# Editing a minibinder against small ribosomal subunit protein uS8

The target is small ribosomal subunit protein uS8: MLNDPLADALSIIKNAEIRGIHKCIIRPSSKLIGGVLTLLKEKGYLGNFEFVEDGKAGIYQVELLGSINNCGVIKPRYPIKLKEMDKWEARYLPARDFGLLILTTTDGIIAHDEARKKGIGGKLLAYVY

The starting binder is: DAEELEEEYLRMYDFNRKKYIEKLKKNGLAGLSEAELEAKARERAKYFIKYMTEKVEEARAAQ

The predicted pose of the binder on its target:
């Protein structure tokens, strides 16, 4: 299977931001995608979003702020240790302390700066800047 | 802390403004004046500006 709903969602968001569109629709919803959208909203990369029932898995209606320059999934989901975090930042983000690496961890879906504060590693999901 | 949050958002705004103007120039709009390029960048960022203003005000109110 070549289908990756998170990759599709981030591609839709990236393309909408490039085109200057203020809203987009993410289909289908999932707990993983919802967690990523929640984190992006908290960090100022997305506005509000709403789950909307569509008779299937549901959708998200997402407000865009014009604050994303690039985003995408990281494949494979590399398991990373805390001490490796600096190299992954340099590989995917345009500057130290700018942009977001998104991880799945034992504490949920969190940003790399929160993972550092908690002293935990995880698996890489995505980058946003 | 509201000041730190505001500084972080202003860094995002400045980075995004520069990248967007760069993109406009590459997409054939290099002939626009700097004022026109800056105006397009502000229009693109209007929702982020509203968002960051609200979040900074919320952080100040919680102090």

All structures and binding effects described here come from computation rather than measurement.

## Y47W

Does Y47W leave the binder holding the target better or worse than the starting design?

Far worse, by prediction. In the binder's second helix, Y47 rests against target H22 and L65. With tryptophan there, no reliable bound arrangement emerges, which suggests that the larger double ring fits this surface poorly. The starting sequence remains the working design.

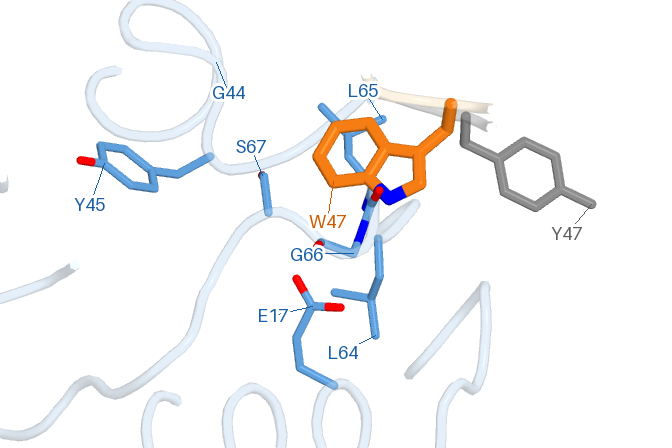
Y47W is overlaid on the earlier pose near target L64, L65 and G66, with the old side chain gray, the new one orange and target residues blue. The close-ups each come from a single predicted structure, whose polar contacts are dashed; the text counts only contacts that most of the models share.

## E8Y

Is binding to the target enhanced by E8Y?

Yes, predicted binding is enhanced. E8, in the binder's first helix, has no steady contact with the target. Tyrosine lies against target K43 and hydrogen-bonds to its backbone, probably because it offers both a broad ring and a hydroxyl donor. Elsewhere, binder R11 gains a hydrogen bond to the backbone of target R96, while binder K19 loses its packing against target N69. This variant becomes the working design.

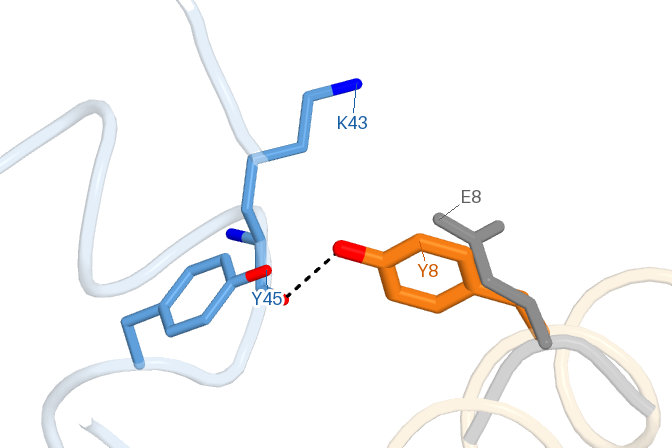
E8Y is shown beside target K43 and Y45.

## F48I

What consequence would you predict for target engagement from F48I?

Probably much weaker engagement. F48, in the binder's second helix, sits against target L65 and S67 and shares a backbone-to-backbone hydrogen bond with that leucine. The isoleucine variant cannot be placed on the target with confidence. Isoleucine branches close to the backbone and may crowd this close approach of the two chains. The working design keeps F48.

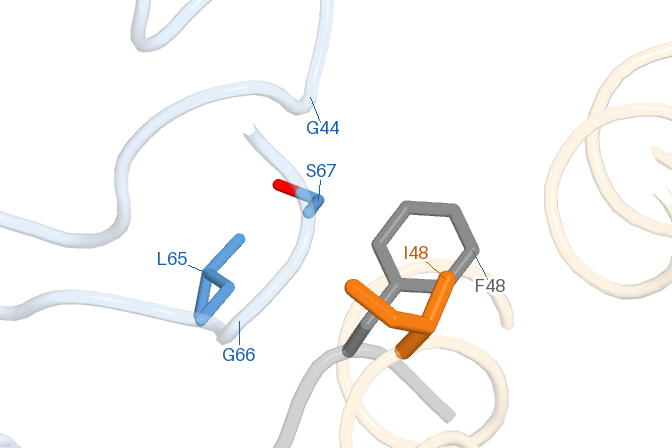
F48I is overlaid on the earlier pose beside target G44, L65, G66 and S67.

## Y8W and R44E

Suppose Y8W and R44E are both present. Does this become a poorer binder?

Yes, it is expected to be far poorer. The edits remove the hydroxyl of binder Y8, which lies by target K43, and reverse the charge of binder R44, a second-helix residue that touches target G66 and hydrogen-bonds to its backbone. Glutamate cannot donate a hydrogen bond as arginine does, but with no dependable model of the complex, either edit could be responsible. Neither is kept.

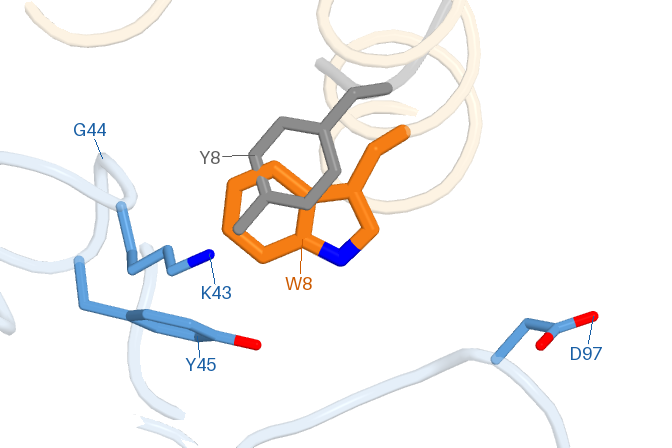
Y8W is shown with target K43, G44, Y45 and D97.

## R44K

Where does the R44K variant stand relative to the working design?

About level with it in predicted binding. Lysine preserves the hydrogen bond to the backbone of target G66, although it loses arginine's packing against that residue. A long, positively charged donor seems sufficient here, and the extra packing appears to matter little. The working design retains R44.

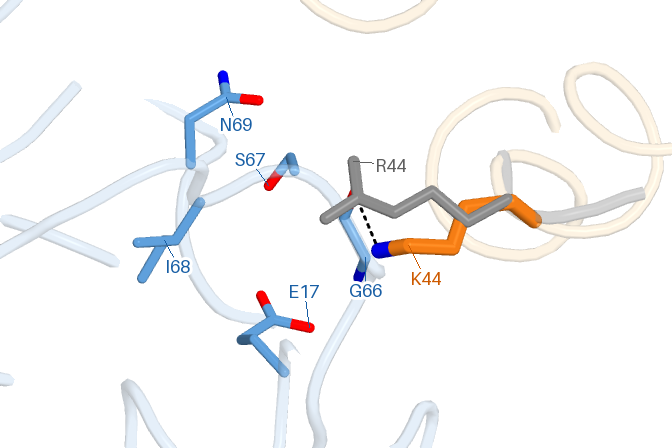
R44K is shown near target E17, G66, S67 and I68.

## Y8S and N16L

With Y8S and N16L together, does the binder hold the target better or worse than the working design does?

Much worse, according to the prediction. Serine is probably too short to reach target K43 as binder Y8 does. N16, in the binder's first helix, nestles against target S67 and hydrogen-bonds to both its backbone and target N69, bonds that a leucine side chain cannot make. No convincing complex remains to separate the two effects, and both edits are dropped.

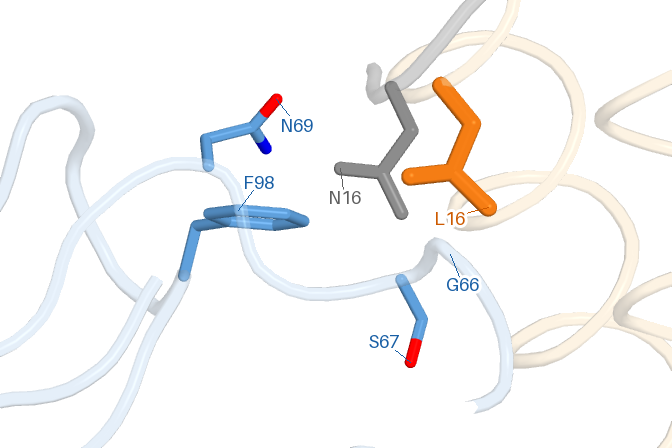
N16L is overlaid on the earlier pose near target G66, S67, N69 and F98.

## Y9P and Y51F

Is binding enhanced in the variant carrying Y9P and Y51F?

No, computed binding is greatly diminished, and the binder's placement becomes uncertain. Binder Y9 only grazes target E42, K43 and G44, but proline could distort the first helix. In the second helix, binder Y51 leans on target G44 and L65 and hydrogen-bonds to the backbone of target K41. Phenylalanine lacks the hydroxyl for that bond. Either change may contribute, and the working design takes neither.

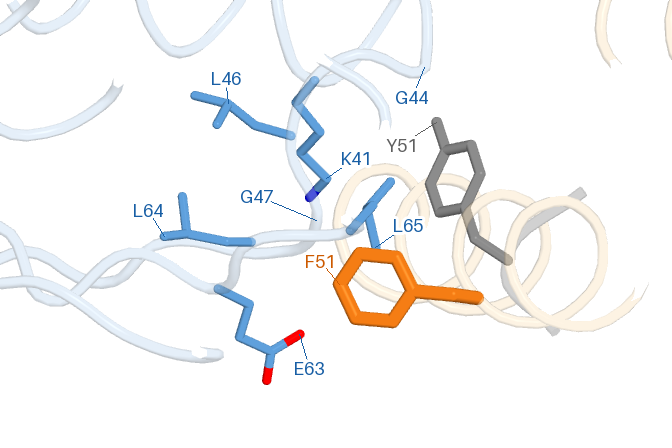
Y51F is overlaid on the earlier pose beside target K41, G44 and L65.

## M12A and K19R

What do you expect M12A and K19R to do to target engagement?

They probably weaken it severely. Both positions lie in the binder's first helix, where M12 presses against target Y45 and K19 only brushes target N69. Alanine could leave a gap where methionine supplies hydrophobic contact, though the bulkier arginine cannot be excluded as a cause. The variant has no trustworthy bound pose and is set aside.

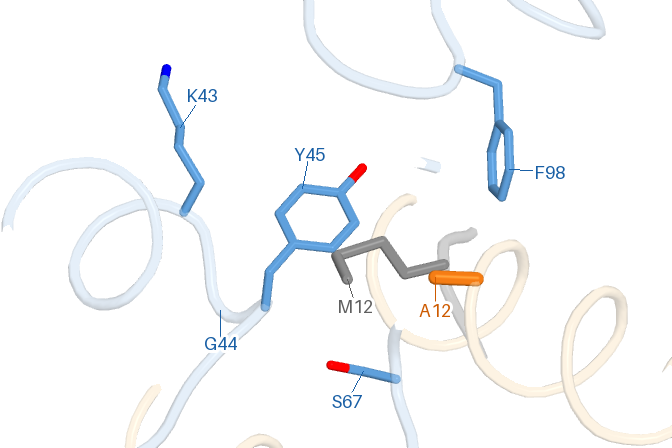
M12A is shown with target G44, Y45, S67 and F98.

## R11K and F48M

Suppose the binder carries R11K and F48M. Is it a poorer binder?

Yes, it is modelled as poorer. R11, in the binder's first helix, hydrogen-bonds to the backbones of target R96 and D97. Lysine keeps only the D97 bond and shifts its packing from target D97 to F98. Binder M48 reproduces phenylalanine's contacts with target L65 and S67, while binder R44 stops resting on target G66. Arginine's broader head may bridge the backbone better, but the edits are not tested separately. Neither is carried forward.

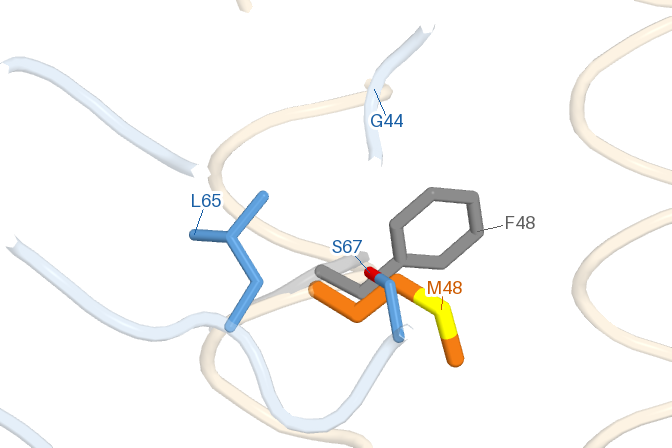
F48M is shown beside target G44, L65 and S67.

## Y9Q and N16F

Where does a variant with Y9Q and N16F stand against the working design?

Far behind it in predicted binding, with no well-defined complex. Binder Y9 has little direct contact to lose, whereas phenylalanine at binder position 16 puts a large nonpolar ring where asparagine hydrogen-bonds to target S67 and N69. That mismatch is a plausible cause, although Y9Q may also contribute. The working design is unchanged.

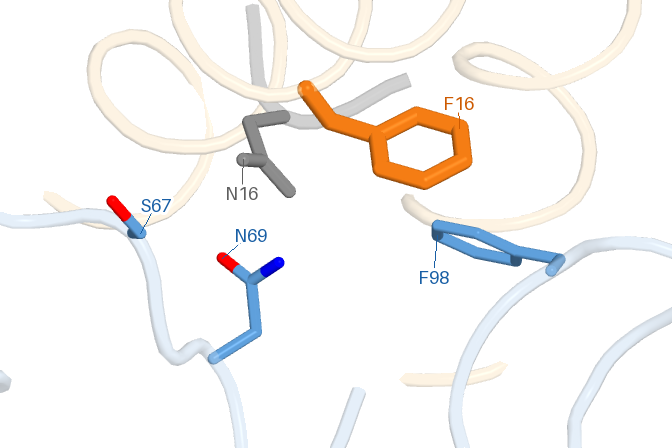
N16F is shown with target S67, N69 and F98.

## R44S and Y47T

Is the target bound better or worse after R44S and Y47T?

Far worse, the prediction says. Both edits shorten side chains on the binder's second helix. Serine may fall short of target G66, and threonine offers much less surface than tyrosine to target H22 and L65. These explanations are tentative because the variant finds no reliable position on the target. Both edits are discarded.

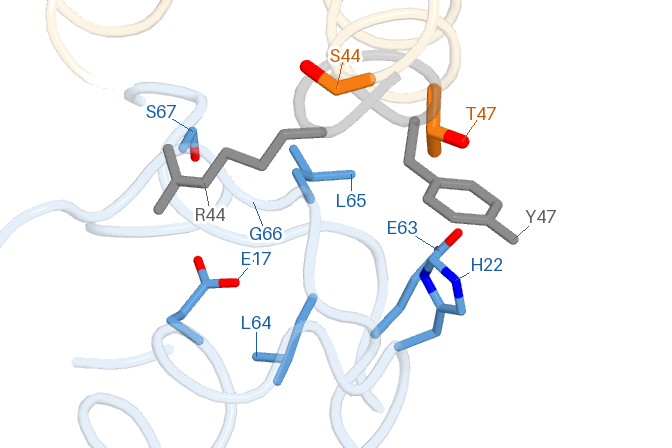
R44S and Y47T are shown near target E17, H22, L65 and G66.

## R11K and N16L

Does combining R11K with N16L enhance binding?

No, predicted binding is diminished. Binder L16 still touches target S67 but loses asparagine's hydrogen bonds to S67 and N69. Binder K11 again bonds to target D97 without reaching R96, and binder R44 loses its packing against target G66. The missing hydrogen bonds plausibly explain the decline. Since a complex is still modelled, N16L alone may not account for the larger loss seen alongside Y8S. Neither edit is adopted.

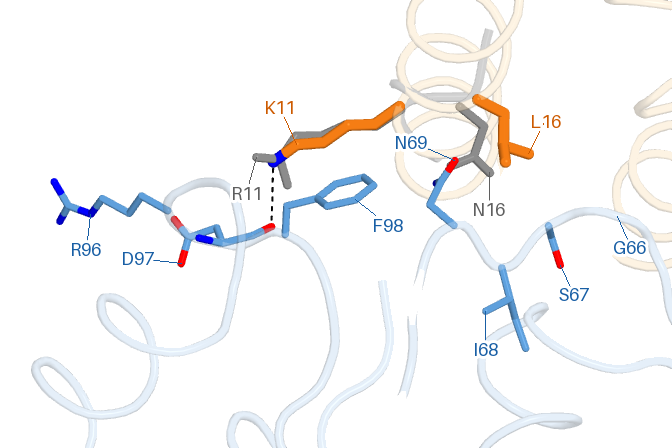
N16L and R11K are shown with target S67, N69, R96, D97 and F98.

## Y8E and N16Y

Suppose Y8E and N16Y are introduced. Does the binder become poorer?

Yes, far poorer by prediction, and its bound position is unresolved. Y8E restores the original glutamate, giving up the tyrosine that contacts target K43. The starting design forms a modelled interface with that same glutamate, which points to N16Y as an additional problem. A bulky ring probably cannot fit where asparagine meets target S67 and N69. The working design keeps Y8 and N16.

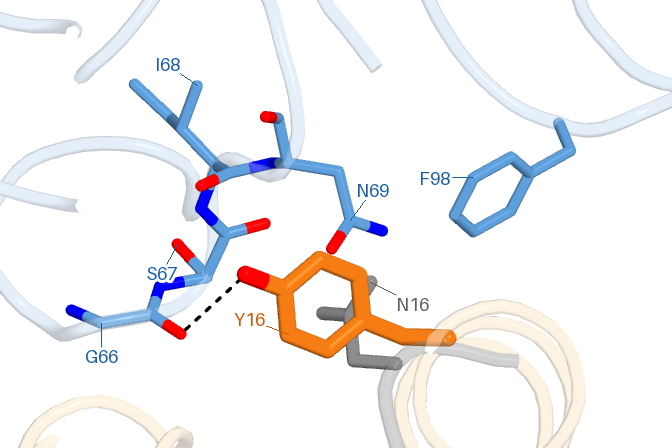
N16Y is shown beside target S67, I68, N69 and F98.

## A45H and Y51Q

Where do A45H and Y51Q place the binder relative to the working design?

Ahead of it in computed binding. A45, in the binder's second helix, makes no consistent contact, but histidine reaches target G66, lying against it and hydrogen-bonding to its backbone. Binder Q51 still touches target L65 while giving up tyrosine's contacts with target K41 and G44. Binder R44 also lets go of target G66, and binder F48 loses its backbone bond to target L65. The histidine contact may outweigh these losses, but neither edit can be credited alone. Both enter the working design.

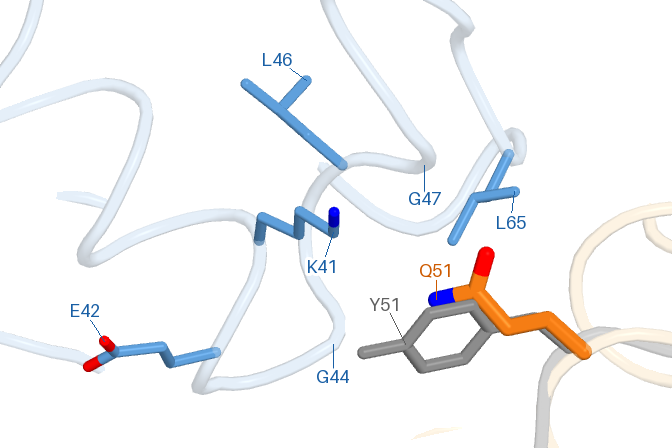
Y51Q is shown with target K41, G44, L46 and L65.

## Y9R and Y47Q

Where does the variant with Y9R and Y47Q stand in binding the target?

Far behind the working design, by prediction. Binder Y9 only skims target G44, while binder Y47 covers target H22 and L65. Flexible, polar glutamine is probably a poor substitute for that ring, though arginine at binder position 9 may carry its own cost. No credible bound arrangement emerges, and both edits are left out.

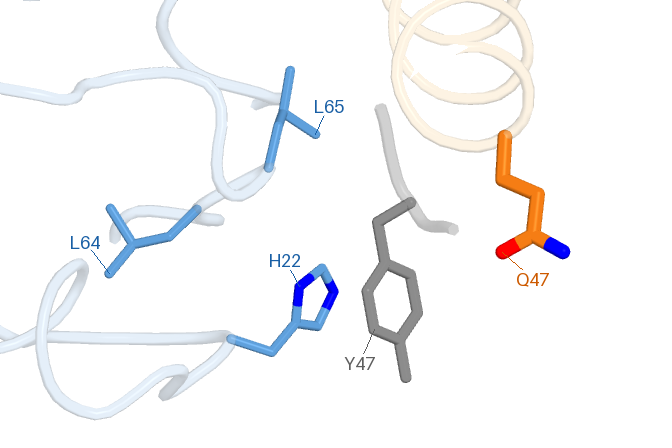
Y47Q is overlaid on the earlier pose near target H22, L64 and L65.

## F15Y and F48L

Do F15Y and F48L leave the binder gripping the target better or worse than the working design?

Better, as modelled. In the binder's first helix, Y15 keeps phenylalanine's contacts with target N69, P94, F98 and Y129. Binder L48 still sits against target L65 and S67, and its backbone bond to L65 returns. Binder Y9 also settles against target G44, and binder M12 against target S67. Leucine branches farther from the backbone than isoleucine and may allow a closer fit, although the contribution of each edit is unknown. Both join the working design.

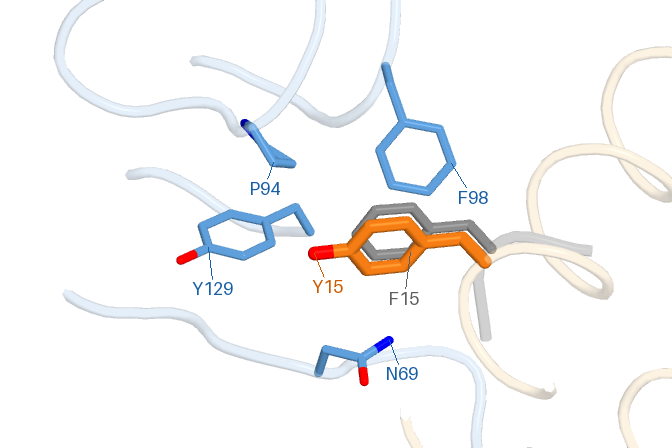
F15Y is shown among target N69, P94, F98 and Y129.

## R44Y and Y47T

Is binding enhanced by R44Y together with Y47T?

No, it is predicted to fall sharply. In the working design, R44 now forms a salt bridge with target E17 and hydrogen-bonds to its backbone. Tyrosine trades these for packing against target G20, H22 and G66, plus a bond from its own backbone to H22. Binder T47 retains contact with target L65 but loses H22.

Farther away, binder Y8 leaves target K43 to hydrogen-bond with target Y45, and binder Y9 loses target G44. Binder H45 and Q51 gain bonds to the backbones of target G66 and L46, respectively. The new contacts apparently fail to compensate for those lost, and neither edit is kept.

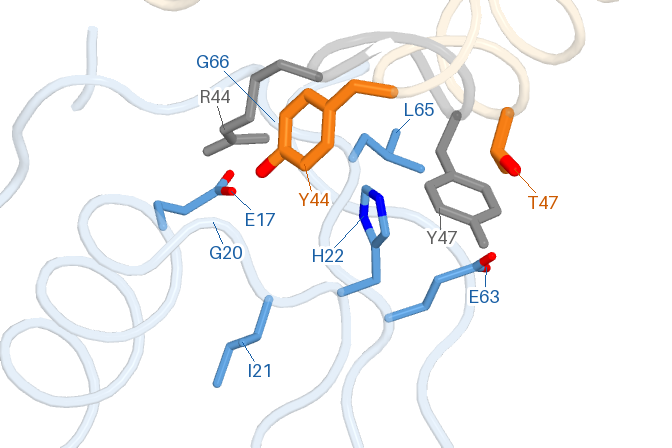
R44Y and Y47T are shown with target E17, G20, H22, L65 and G66.

## E8Y, F15Y, A45H, F48L and Y51Q together

The best design overall carries these five edits and is predicted to bind far better than the start, with a confidently modelled interface.

Its sequence is: DAEELEEYYLRMYDYNRKKYIEKLKKNGLAGLSEAELEAKARERHKYLIKQMTEKVEEARAAQ

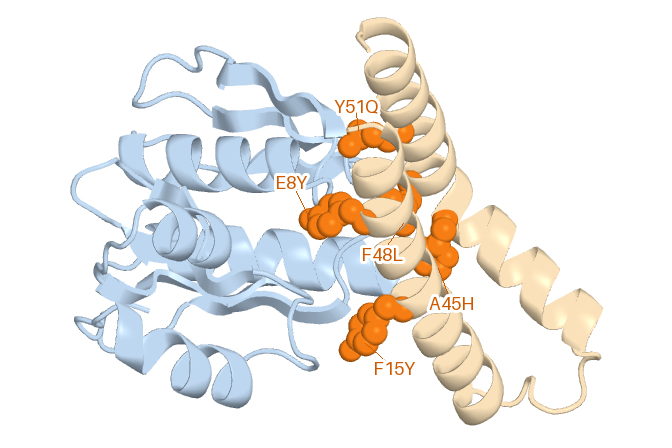
The whole final complex is shown with the target pale blue, the binder pale orange and side chains that differ from the start as orange spheres.

The predictions favor a binder whose two contacting helices combine close packing with hydrogen bonds to the target's backbone. On the first helix, they favor tyrosine at position 8 for target K43, arginine at 11 for target R96 and D97, and methionine at 12 against target G44, Y45 and S67. An aromatic ring at 15 covers target P94 and F98, while a small, polar asparagine at 16 bonds to target S67 and N69.

On the second helix, binder Y47, L48 and Q51 gather around target L65, with Y47 also reaching target H22. Histidine at 45 meets target G66. Position 44 suits a long, positive side chain: arginine pairs with target E17 in the final model, and lysine does about as well in an earlier design.

The predictions argue most directly against tryptophan at binder position 47 and isoleucine at 48. Evidence from paired edits, which is less certain, also disfavors smaller polar residues at 47, leucine or aromatic rings at 16, loss of the positive charge at 44, lysine at 11, alanine at 12 and proline within the first helix.